# Mutating an antibody Fv against a DUF4145 domain-containing protein

Target, a DUF4145 domain-containing protein: MSGELIEVLREKIRLLDRMQSHLIFSQNDVRKWWQVDAPFDRWNDQQLVSLAALKARFAELQDHLASAMNVVASIENQDTRVFTYVLNYMTQIGVLDDMGDWQKIRDLRNAATHDYTEPDAIKAQHFDQLLQQADFLYAVLYKLKQFIYLTYPESSKKS

Starting Fv, numbered sequentially along each chain: VH: EVQLVQSGAEVKKPGSSVKVSCKASGYTFTKYFISWVRQAPGQGLEWMGEILPVIDLIYYAQKFQGRVTITADESTSTAYMELSSLRSEDTAVYYCARSPVLSPGVLDYWGQGTLVTVSS VL: NFMLTQPHSVSESPGKTVTISCTRSSGNIKSSYAQWYQQRPGSAPTTVIYRNTKRASGVPDRFSGSIDSSSNSASLTISGLKTEDEADYYCQSPDYTIVTAVFGGGTKLTVL

In silico complex, binder last:
Amino acid sequence: MSGELIEVLREKIRLLDRMQSHLIFSQNDVRKWWQVDAPFDRWNDQQLVSLAALKARFAELQDHLASAMNVVASIENQDTRVFTYVLNYMTQIGVLDDMGDWQKIRDLRNAATHDYTEPDAIKAQHFDQLLQQADFLYAVLYKLKQFIYLTYPESSKKS
Amino acid sequence: EVQLVQSGAEVKKPGSSVKVSCKASGYTFTKYFISWVRQAPGQGLEWMGEILPVIDLIYYAQKFQGRVTITADESTSTAYMELSSLRSEDTAVYYCARSPVLSPGVLDYWGQGTLVTVSS
Amino acid sequence: NFMLTQPHSVSESPGKTVTISCTRSSGNIKSSYAQWYQQRPGSAPTTVIYRNTKRASGVPDRFSGSIDSSSNSASLTISGLKTEDEADYYCQSPDYTIVTAVFGGGTKLTVL
Repeated sequence: MSGELIEVLREKIRLLDRMQSHLIFSQNDVRKWWQVDAPFDRWNDQQLVSLAALKARFAELQDHLASAMNVVASIENQDTRVFTYVLNYMTQIGVLDDMGDWQKIRDLRNAATHDYTEPDAIKAQHFDQLLQQADFLYAVLYKLKQFIYLTYPESSKKS
Repeated sequence: EVQLVQSGAEVKKPGSSVKVSCKASGYTFTKYFISWVRQAPGQGLEWMGEILPVIDLIYYAQKFQGRVTITADESTSTAYMELSSLRSEDTAVYYCARSPVLSPGVLDYWGQGTLVTVSS
Repeated sequence: NFMLTQPHSVSESPGKTVTISCTRSSGNIKSSYAQWYQQRPGSAPTTVIYRNTKRASGVPDRFSGSIDSSSNSASLTISGLKTEDEADYYCQSPDYTIVTAVFGGGTKLTVL
């Protein structure tokens, strides 16, 4: 049985909730002053640190969401050798509406991670998209948690 | 056929409490959220909170935290919303509505509403 | 935390088409489902559109929902307008971060 995997899943939910909390903080912090059309040299060092935190926390949440999806698919006896199969299963259970939506957000995250040498306008567009698209990750986490709570009631236990 | 049937209208004094019931039928009560939404006279809709009975998972809107208590009785397929320390601005029609777990945030069926009047 | 903004009122003649807008203040409208509820005077709301575009059971196909990422908005379109369509219409979308249902302020539709 998957009791060992259910315990792994409970720990992943705890970490995901914390990662989401951190990303929301960074998202709100950046939103206070961010303007996509503003020149980059307008931002002070603390603002640049906030942008770096946004990017890192976005990537971290997405990566750990993928890991949790994989665990759920494994518990449900799905083929997890190719992540596309995991994404397809996520659409079947309603965590994703379309796997292409996930792939677009993954492409954004990868582009933003590798944009160090890009023009400032491209970097600004990436940060602007990270701000807008973080809400997609929040929706995915919420849907995944609801499926887990309904399917594995022990995973939501209060002590 | 999914139905949500609420308790009757109530008249309350300021400082008291009210408990509105919502009896569900036509579906598996424990596996859907029941949300509570209110509407003051001439005003819009305002979400108060929700419960998923199977795991007693309860969410409250920040505005009502500390004054609202949402519960469910699985044996009678009935959800309850209790609002305490009533004030005149709590005069409203209170609705329950069902939300599917797989379509989170969607309110698919509504109760008929319960008018709560708070007057001195 | 986001807000949904609707026009306060709209009016149109029978047989015509009306569109009611619902603009989300921050984040991405595509990241959560947009719903539309109809409320006739003295009655409970009823669900017209759920999950952006899907009609609830018994809702005529002259009601349609859409979303537009470029304006960050949802829209309810009612074609072949009938006097029975006169009602208040509320858009709604969940905020999954604080687990709440966010409602627009409502739009009063008058059929003249």

All structures and binding changes described here were computed, not measured in the lab.

## Heavy-chain V101→I

Swapped into the starting design, the first incumbent, heavy-chain V101→I was predicted to impair binding. In CDR-H3, V101 had rested against target Q146 and L150. The mutant could not be placed reliably on the target, so its contacts were unknown, but the site may have lacked room for isoleucine's extra carbon. Valine stayed.

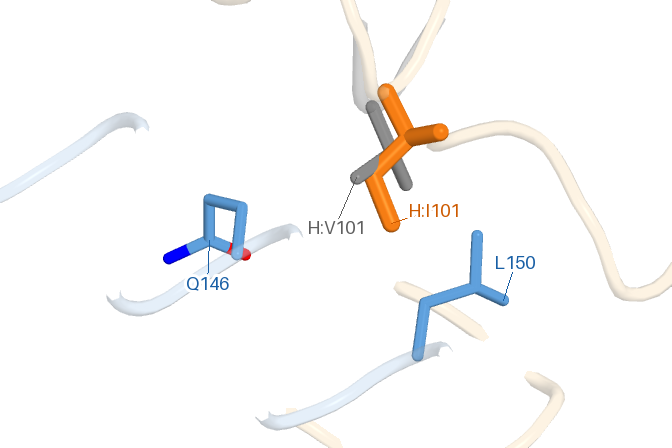
Heavy-chain V101→I beside target Q146 and L150, with the old side chain gray, the new one orange and target residues blue. Only one of the repeated predictions is pictured each time, with dashes for its possible hydrogen bonds; a bond that most other predictions lack is treated as absent in the text.

## Heavy-chain K31→I

Taken alone, the heavy-chain K31→I mutant was expected to bind less tightly than the incumbent. K31 of CDR-H1 had leaned on target L150. Isoleucine might seem a natural partner for leucine, yet no dependable complex emerged. Lysine's long, flexible chain perhaps fitted where a shorter, branched one could not, and it was retained.

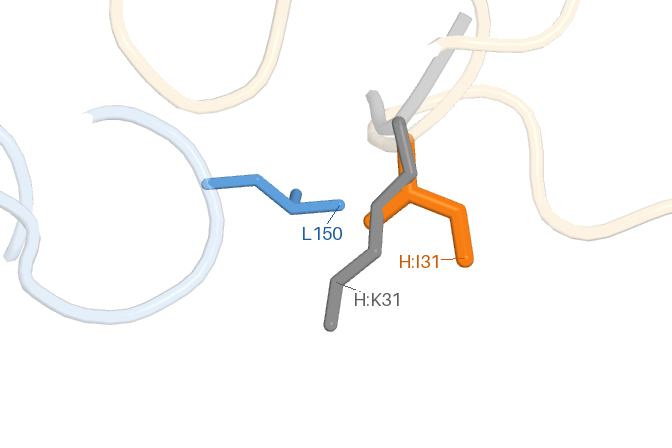
Heavy-chain K31→I beside target L150.

## Light-chain V99→W

With light-chain V99→W, predicted binding went down. V99 of CDR-L3 had touched target Y142, whereas the mutant's position on the target was uncertain. Tryptophan was plausibly too bulky for a space that suited valine, and the mutation was dropped.

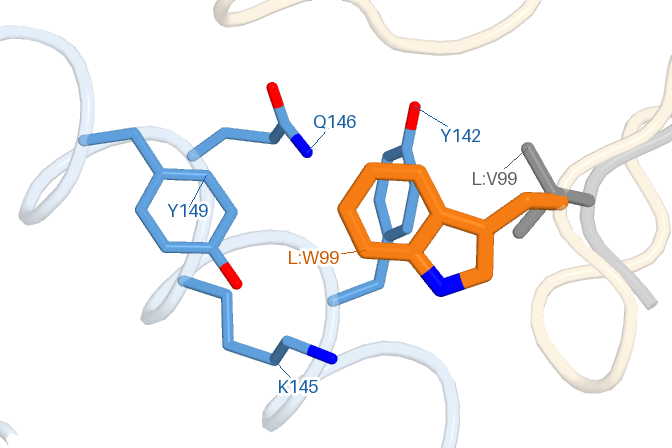
Light-chain V99→W with target Y142, K145, Q146 and Y149.

## Light-chain Y33→R

The light-chain Y33→R mutant was predicted to lose affinity. This CDR-L1 tyrosine had lain against target D97 and K143 and hydrogen-bonded to both. Arginine could in principle pair with the aspartate, but it lacks an aromatic ring and might repel the lysine. No trustworthy structure was available to check this, and the incumbent stood.

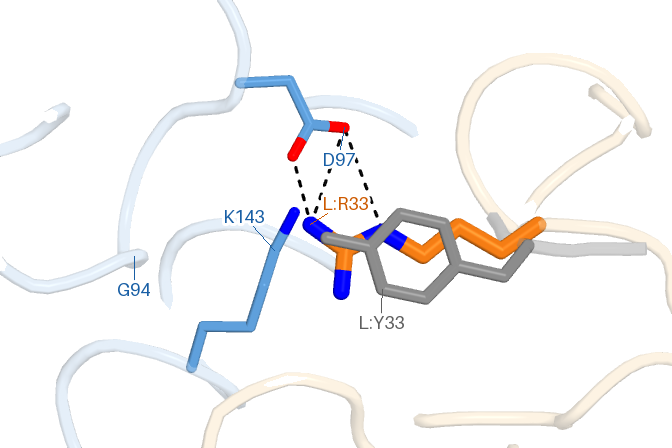
Light-chain Y33→R with target G94, D97 and K143.

## Heavy-chain I55→L

The next mutation was heavy-chain I55→L, and the computed outcome was essentially no change in binding. In CDR-H2, isoleucine had contacted target Y149 and P153, while leucine reached only Y149. Heavy-chain K31 and L57 also lost contact with target L150 and Y149, respectively. A similar hydrophobic residue was apparently tolerated despite these losses, but it was not adopted.

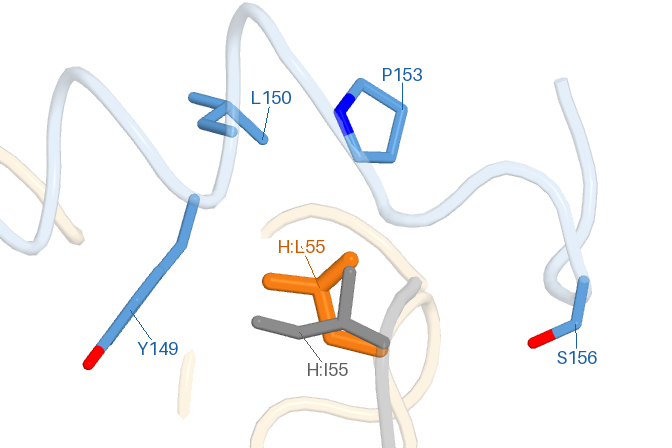
Heavy-chain I55→L with target Y149, L150, P153 and S156.

## Light-chain T97→V

In silico, light-chain T97→V raised predicted affinity greatly. Both side chains sat in CDR-L3 against target I24 and Y138. Valine has nearly the shape of threonine, with a methyl in place of the hydroxyl. Burying a hydroxyl without a hydrogen-bond partner is costly, so the gain probably came from a better chemical match to the same nonpolar patch. This mutant became the incumbent.

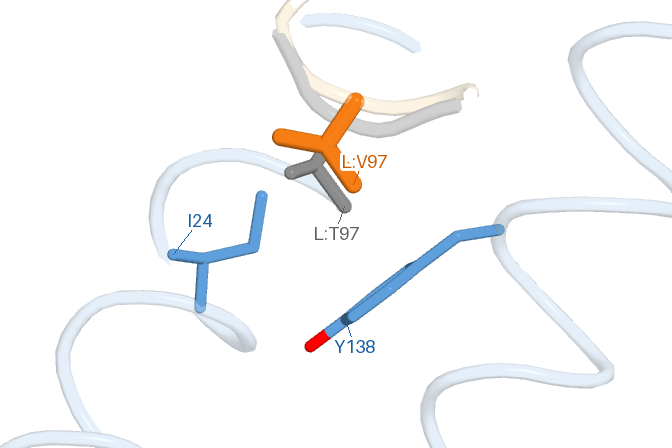
Light-chain T97→V with target I24 and Y138.

## Light-chain S32→Y

Introduced into the incumbent, light-chain S32→Y boosted modelled binding. The CDR-L1 serine had made no lasting contact, whereas tyrosine lay against target D135 and hydrogen-bonded to it, suggesting that its longer reach mattered.

Nearby, light-chain N28 settled against target D135 and bonded to the backbone of target Q132, while light-chain S31 bonded to that of target F136. The salt bridge from light-chain R24 to target D135 disappeared, as did the packing of light-chain Y33 against target K143 and of heavy-chain L57 against target Y149. The mutation was carried forward.

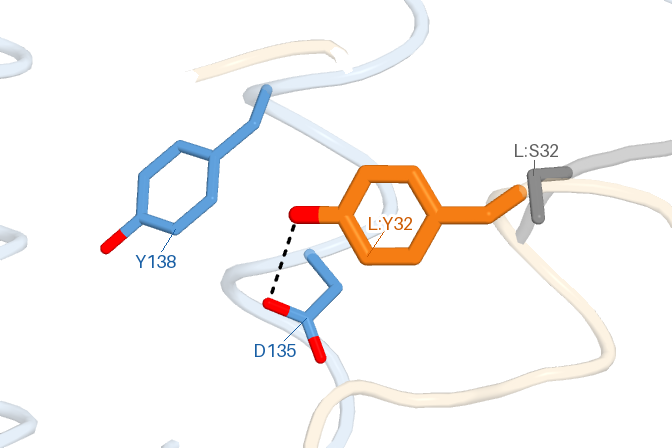
Light-chain S32→Y with target D135 and Y138.

## Heavy-chain F33→Y / light-chain Y96→F

The heavy-chain F33→Y / light-chain Y96→F mutant was expected to bind far more tightly than the incumbent. In CDR-H1, F33 had only grazed target Y142 and Q146, while tyrosine pressed against Q146 and hydrogen-bonded to it. In CDR-L3, F96 kept the old contacts with target A139 and Y142.

Heavy-chain V54 also gained contact with target P153, and heavy-chain I55 with target S156 and K157, though heavy-chain P104 left target K143. Adding a hydroxyl beside a polar partner and removing one from a packing site could each have helped, but neither mutation was tested alone. Both entered the incumbent.

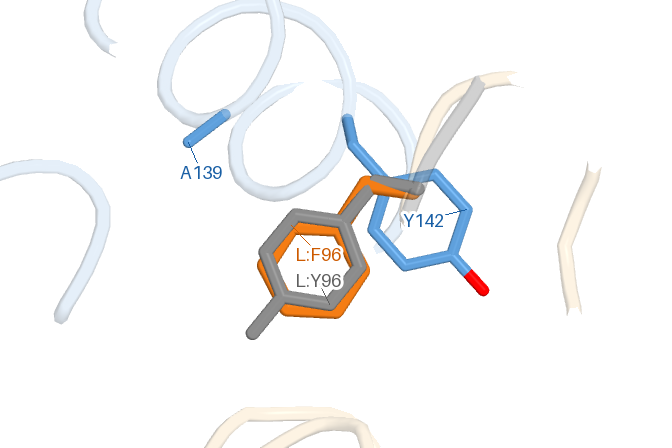
Light-chain Y96→F with target A139 and Y142.

## Heavy-chain L102→F

Computed binding fell with heavy-chain L102→F. Either residue at this CDR-H3 position met target F147 and L150, but in the mutant, heavy-chain V54 lost target P153 and heavy-chain I55 lost target S156 and K157. The larger ring may have nudged CDR-H2 away from the target, a reason to look beyond the mutated site. Leucine was kept.

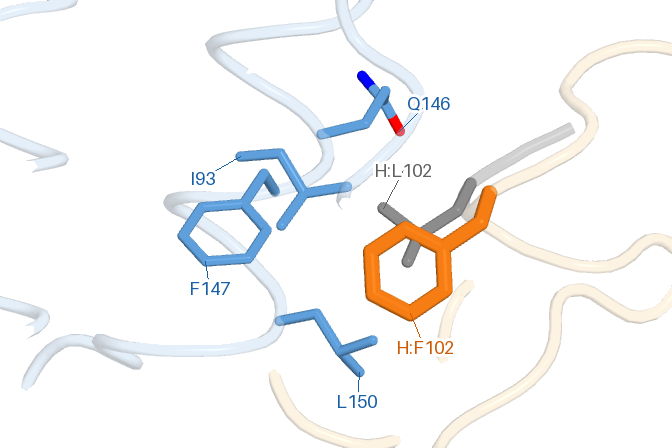
Heavy-chain L102→F with target I93, Q146, F147 and L150.

## Light-chain S31→V/R51→N

The light-chain S31→V/R51→N mutant was predicted to keep roughly the incumbent's affinity. In CDR-L1, serine had touched target D135, and valine added F136 and A139. In CDR-L2, arginine had formed a salt bridge with target D97 while sitting near the like-charged K143, and asparagine made no stable contact. Light-chain N28 also lost its bond to the backbone of target Q132. Gains and losses may have cancelled, or all may have been small. Neither mutation was kept.

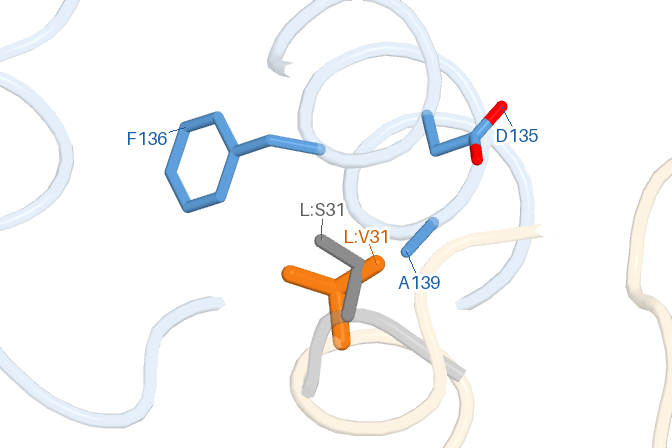
Light-chain S31→V with target D135, F136 and A139.

## Heavy-chain I55→E

Heavy-chain I55→E was introduced, and the outcome was a steep decline in predicted binding. Isoleucine had by then been nestled among target Y149, P153, S156 and K157. The glutamate mutant yielded no reliable arrangement with the target. Since leucine had been tolerated earlier, this site probably called for a hydrophobic side chain, despite the nearby lysine. The incumbent was unchanged.

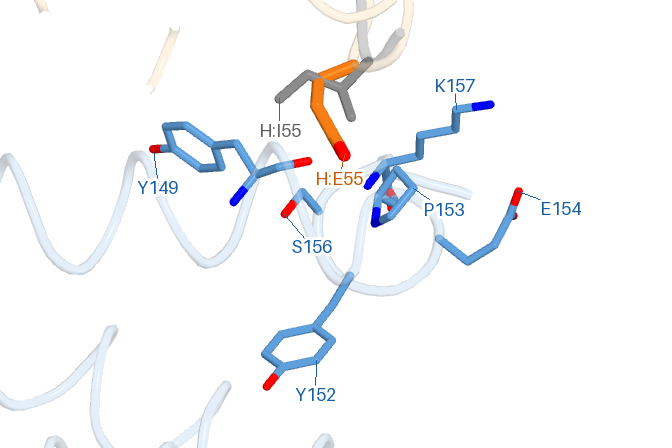
Heavy-chain I55→E, laid onto the earlier design's pose, with target Y149, P153, S156 and K157.

## Light-chain S31→L

In silico, light-chain S31→L lowered the expected affinity. Leucine kept serine's contact with target D135 and added F136. However, hydrogen bonds from light-chain N28 to target Q132 and from light-chain Y32 to target D135 vanished, and heavy-chain P104 parted from target Q146. Leucine may have crowded its neighbours more than the smaller valine had, although valine was tested only in a pair. Serine remained.

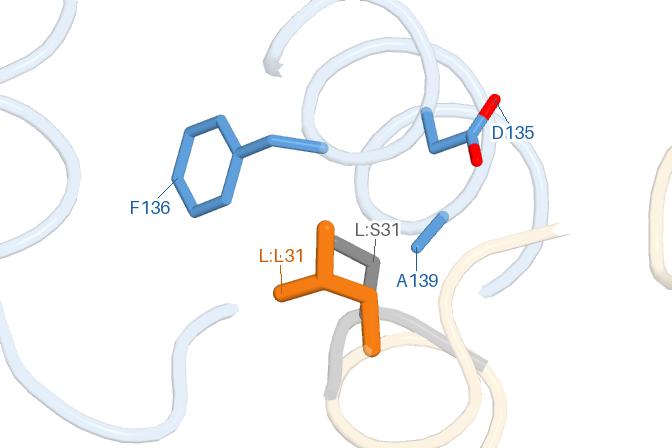
Light-chain S31→L with target D135, F136 and A139.

## Light-chain Y32→R/Y33→D

Placed in the incumbent, light-chain Y32→R/Y33→D severely impaired modelled binding. R32 still touched target D135, with a salt bridge replacing the hydrogen bond. D33 traded tyrosine's hydrogen bonds for a salt bridge to target K143, but its negative charge lay close to target D97.

Elsewhere, some contacts formed, including one between light-chain S31 and target F136, while heavy-chain I55 lost target K157. Charge repulsion and the loss of both rings probably outweighed the new salt bridges, though the blame could not be divided between the mutations. Both were discarded.

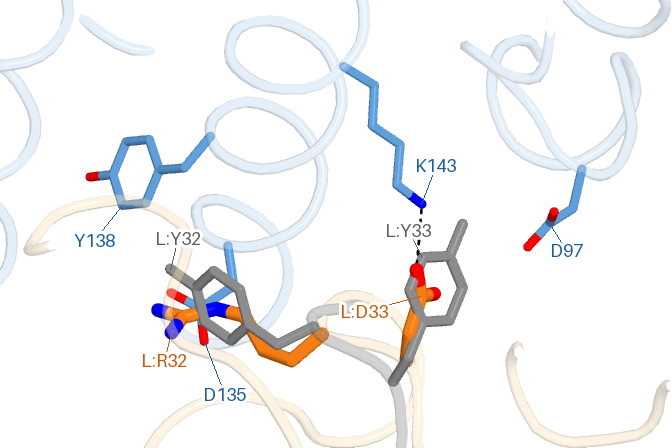
Light-chain Y32→R/Y33→D with target D97, D135, Y138 and K143.

## Light-chain N28→H

On its own, the light-chain N28→H mutant was expected to bind about as tightly as the incumbent. Histidine preserved this CDR-L1 position's packing and backbone hydrogen bond with target D135, and it leaned on target Q132 instead of bonding to its backbone. Light-chain S31 gained contact with target F136, while light-chain Y32 lost its bond to target D135. The exchange appeared roughly even, and asparagine stayed.

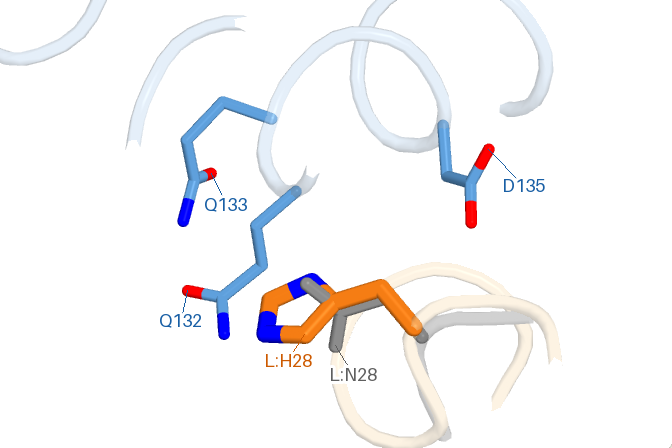
Light-chain N28→H with target Q132, Q133 and D135.

## Light-chain Y33→W

With light-chain Y33→W, predicted binding stayed about level. Tryptophan retained the packing and hydrogen bond with target D97, and lay against target K143 without bonding to it. Heavy-chain I55 lost target K157, while light-chain R51 no longer sat near the like charge of target K143. Alongside the charged substitutions, this suggested a preference for an aromatic hydrogen-bond donor. Tyrosine was retained.

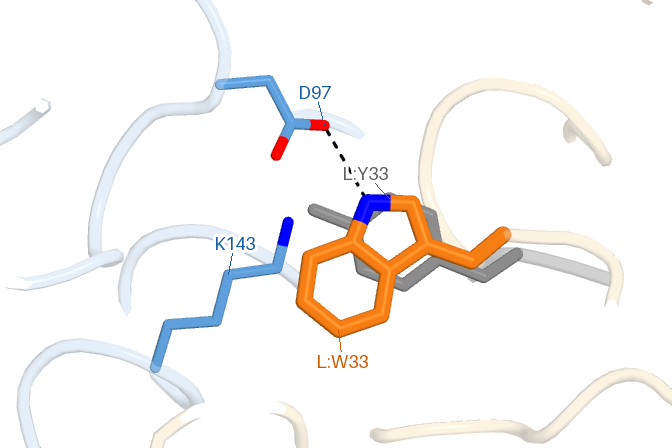
Light-chain Y33→W with target D97 and K143.

## Heavy-chain F33→Y with light-chain S32→Y/Y96→F/T97→V

The best design of the series combined heavy-chain F33→Y with light-chain S32→Y/Y96→F/T97→V. Its interface was modelled with confidence, and its predicted binding was far better than that of the starting Fv.

Final sequence: VH: EVQLVQSGAEVKKPGSSVKVSCKASGYTFTKYYISWVRQAPGQGLEWMGEILPVIDLIYYAQKFQGRVTITADESTSTAYMELSSLRSEDTAVYYCARSPVLSPGVLDYWGQGTLVTVSS VL: NFMLTQPHSVSESPGKTVTISCTRSSGNIKSYYAQWYQQRPGSAPTTVIYRNTKRASGVPDRFSGSIDSSSNSASLTISGLKTEDEADYYCQSPDFVIVTAVFGGGTKLTVL

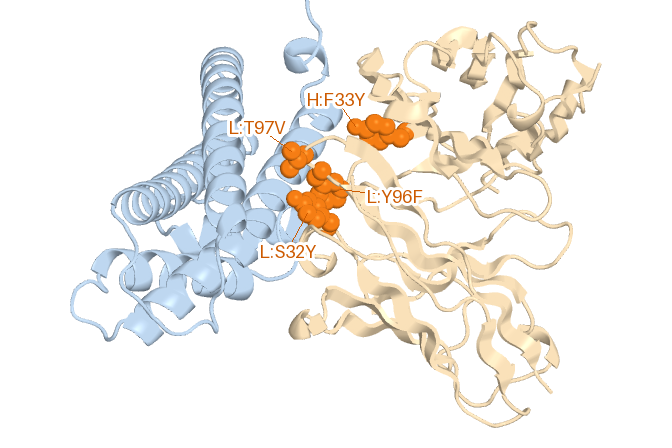
The whole final complex, with the target pale blue, the binder pale orange and side chains that differ from the start as orange spheres.

## What the predictions favored

On the light chain, the predictions favored a small nonpolar residue at 97 against target I24 and Y138, tyrosine at 32 reaching target D135, and an aromatic hydrogen-bond donor at 33 beside target D97 and K143. Light-chain F96 and a compact V99 covered target Y142, with F96 supported only in combination with heavy-chain Y33, which bonded to target Q146.

On the heavy chain, they favored valine at 101 and leucine at 102 along the target helix bearing Q146, F147 and L150. They also preferred lysine to isoleucine at 31, and an aliphatic residue at 55 against target Y149.

The changes to avoid were extra bulk at heavy-chain 101 and 102 or light-chain 99, leucine at light-chain 31, and charge in place of heavy-chain I55 or the CDR-L1 tyrosine pair. Matching each site's size and polarity appeared a better guide to predicted affinity than simply adding contacts or salt bridges.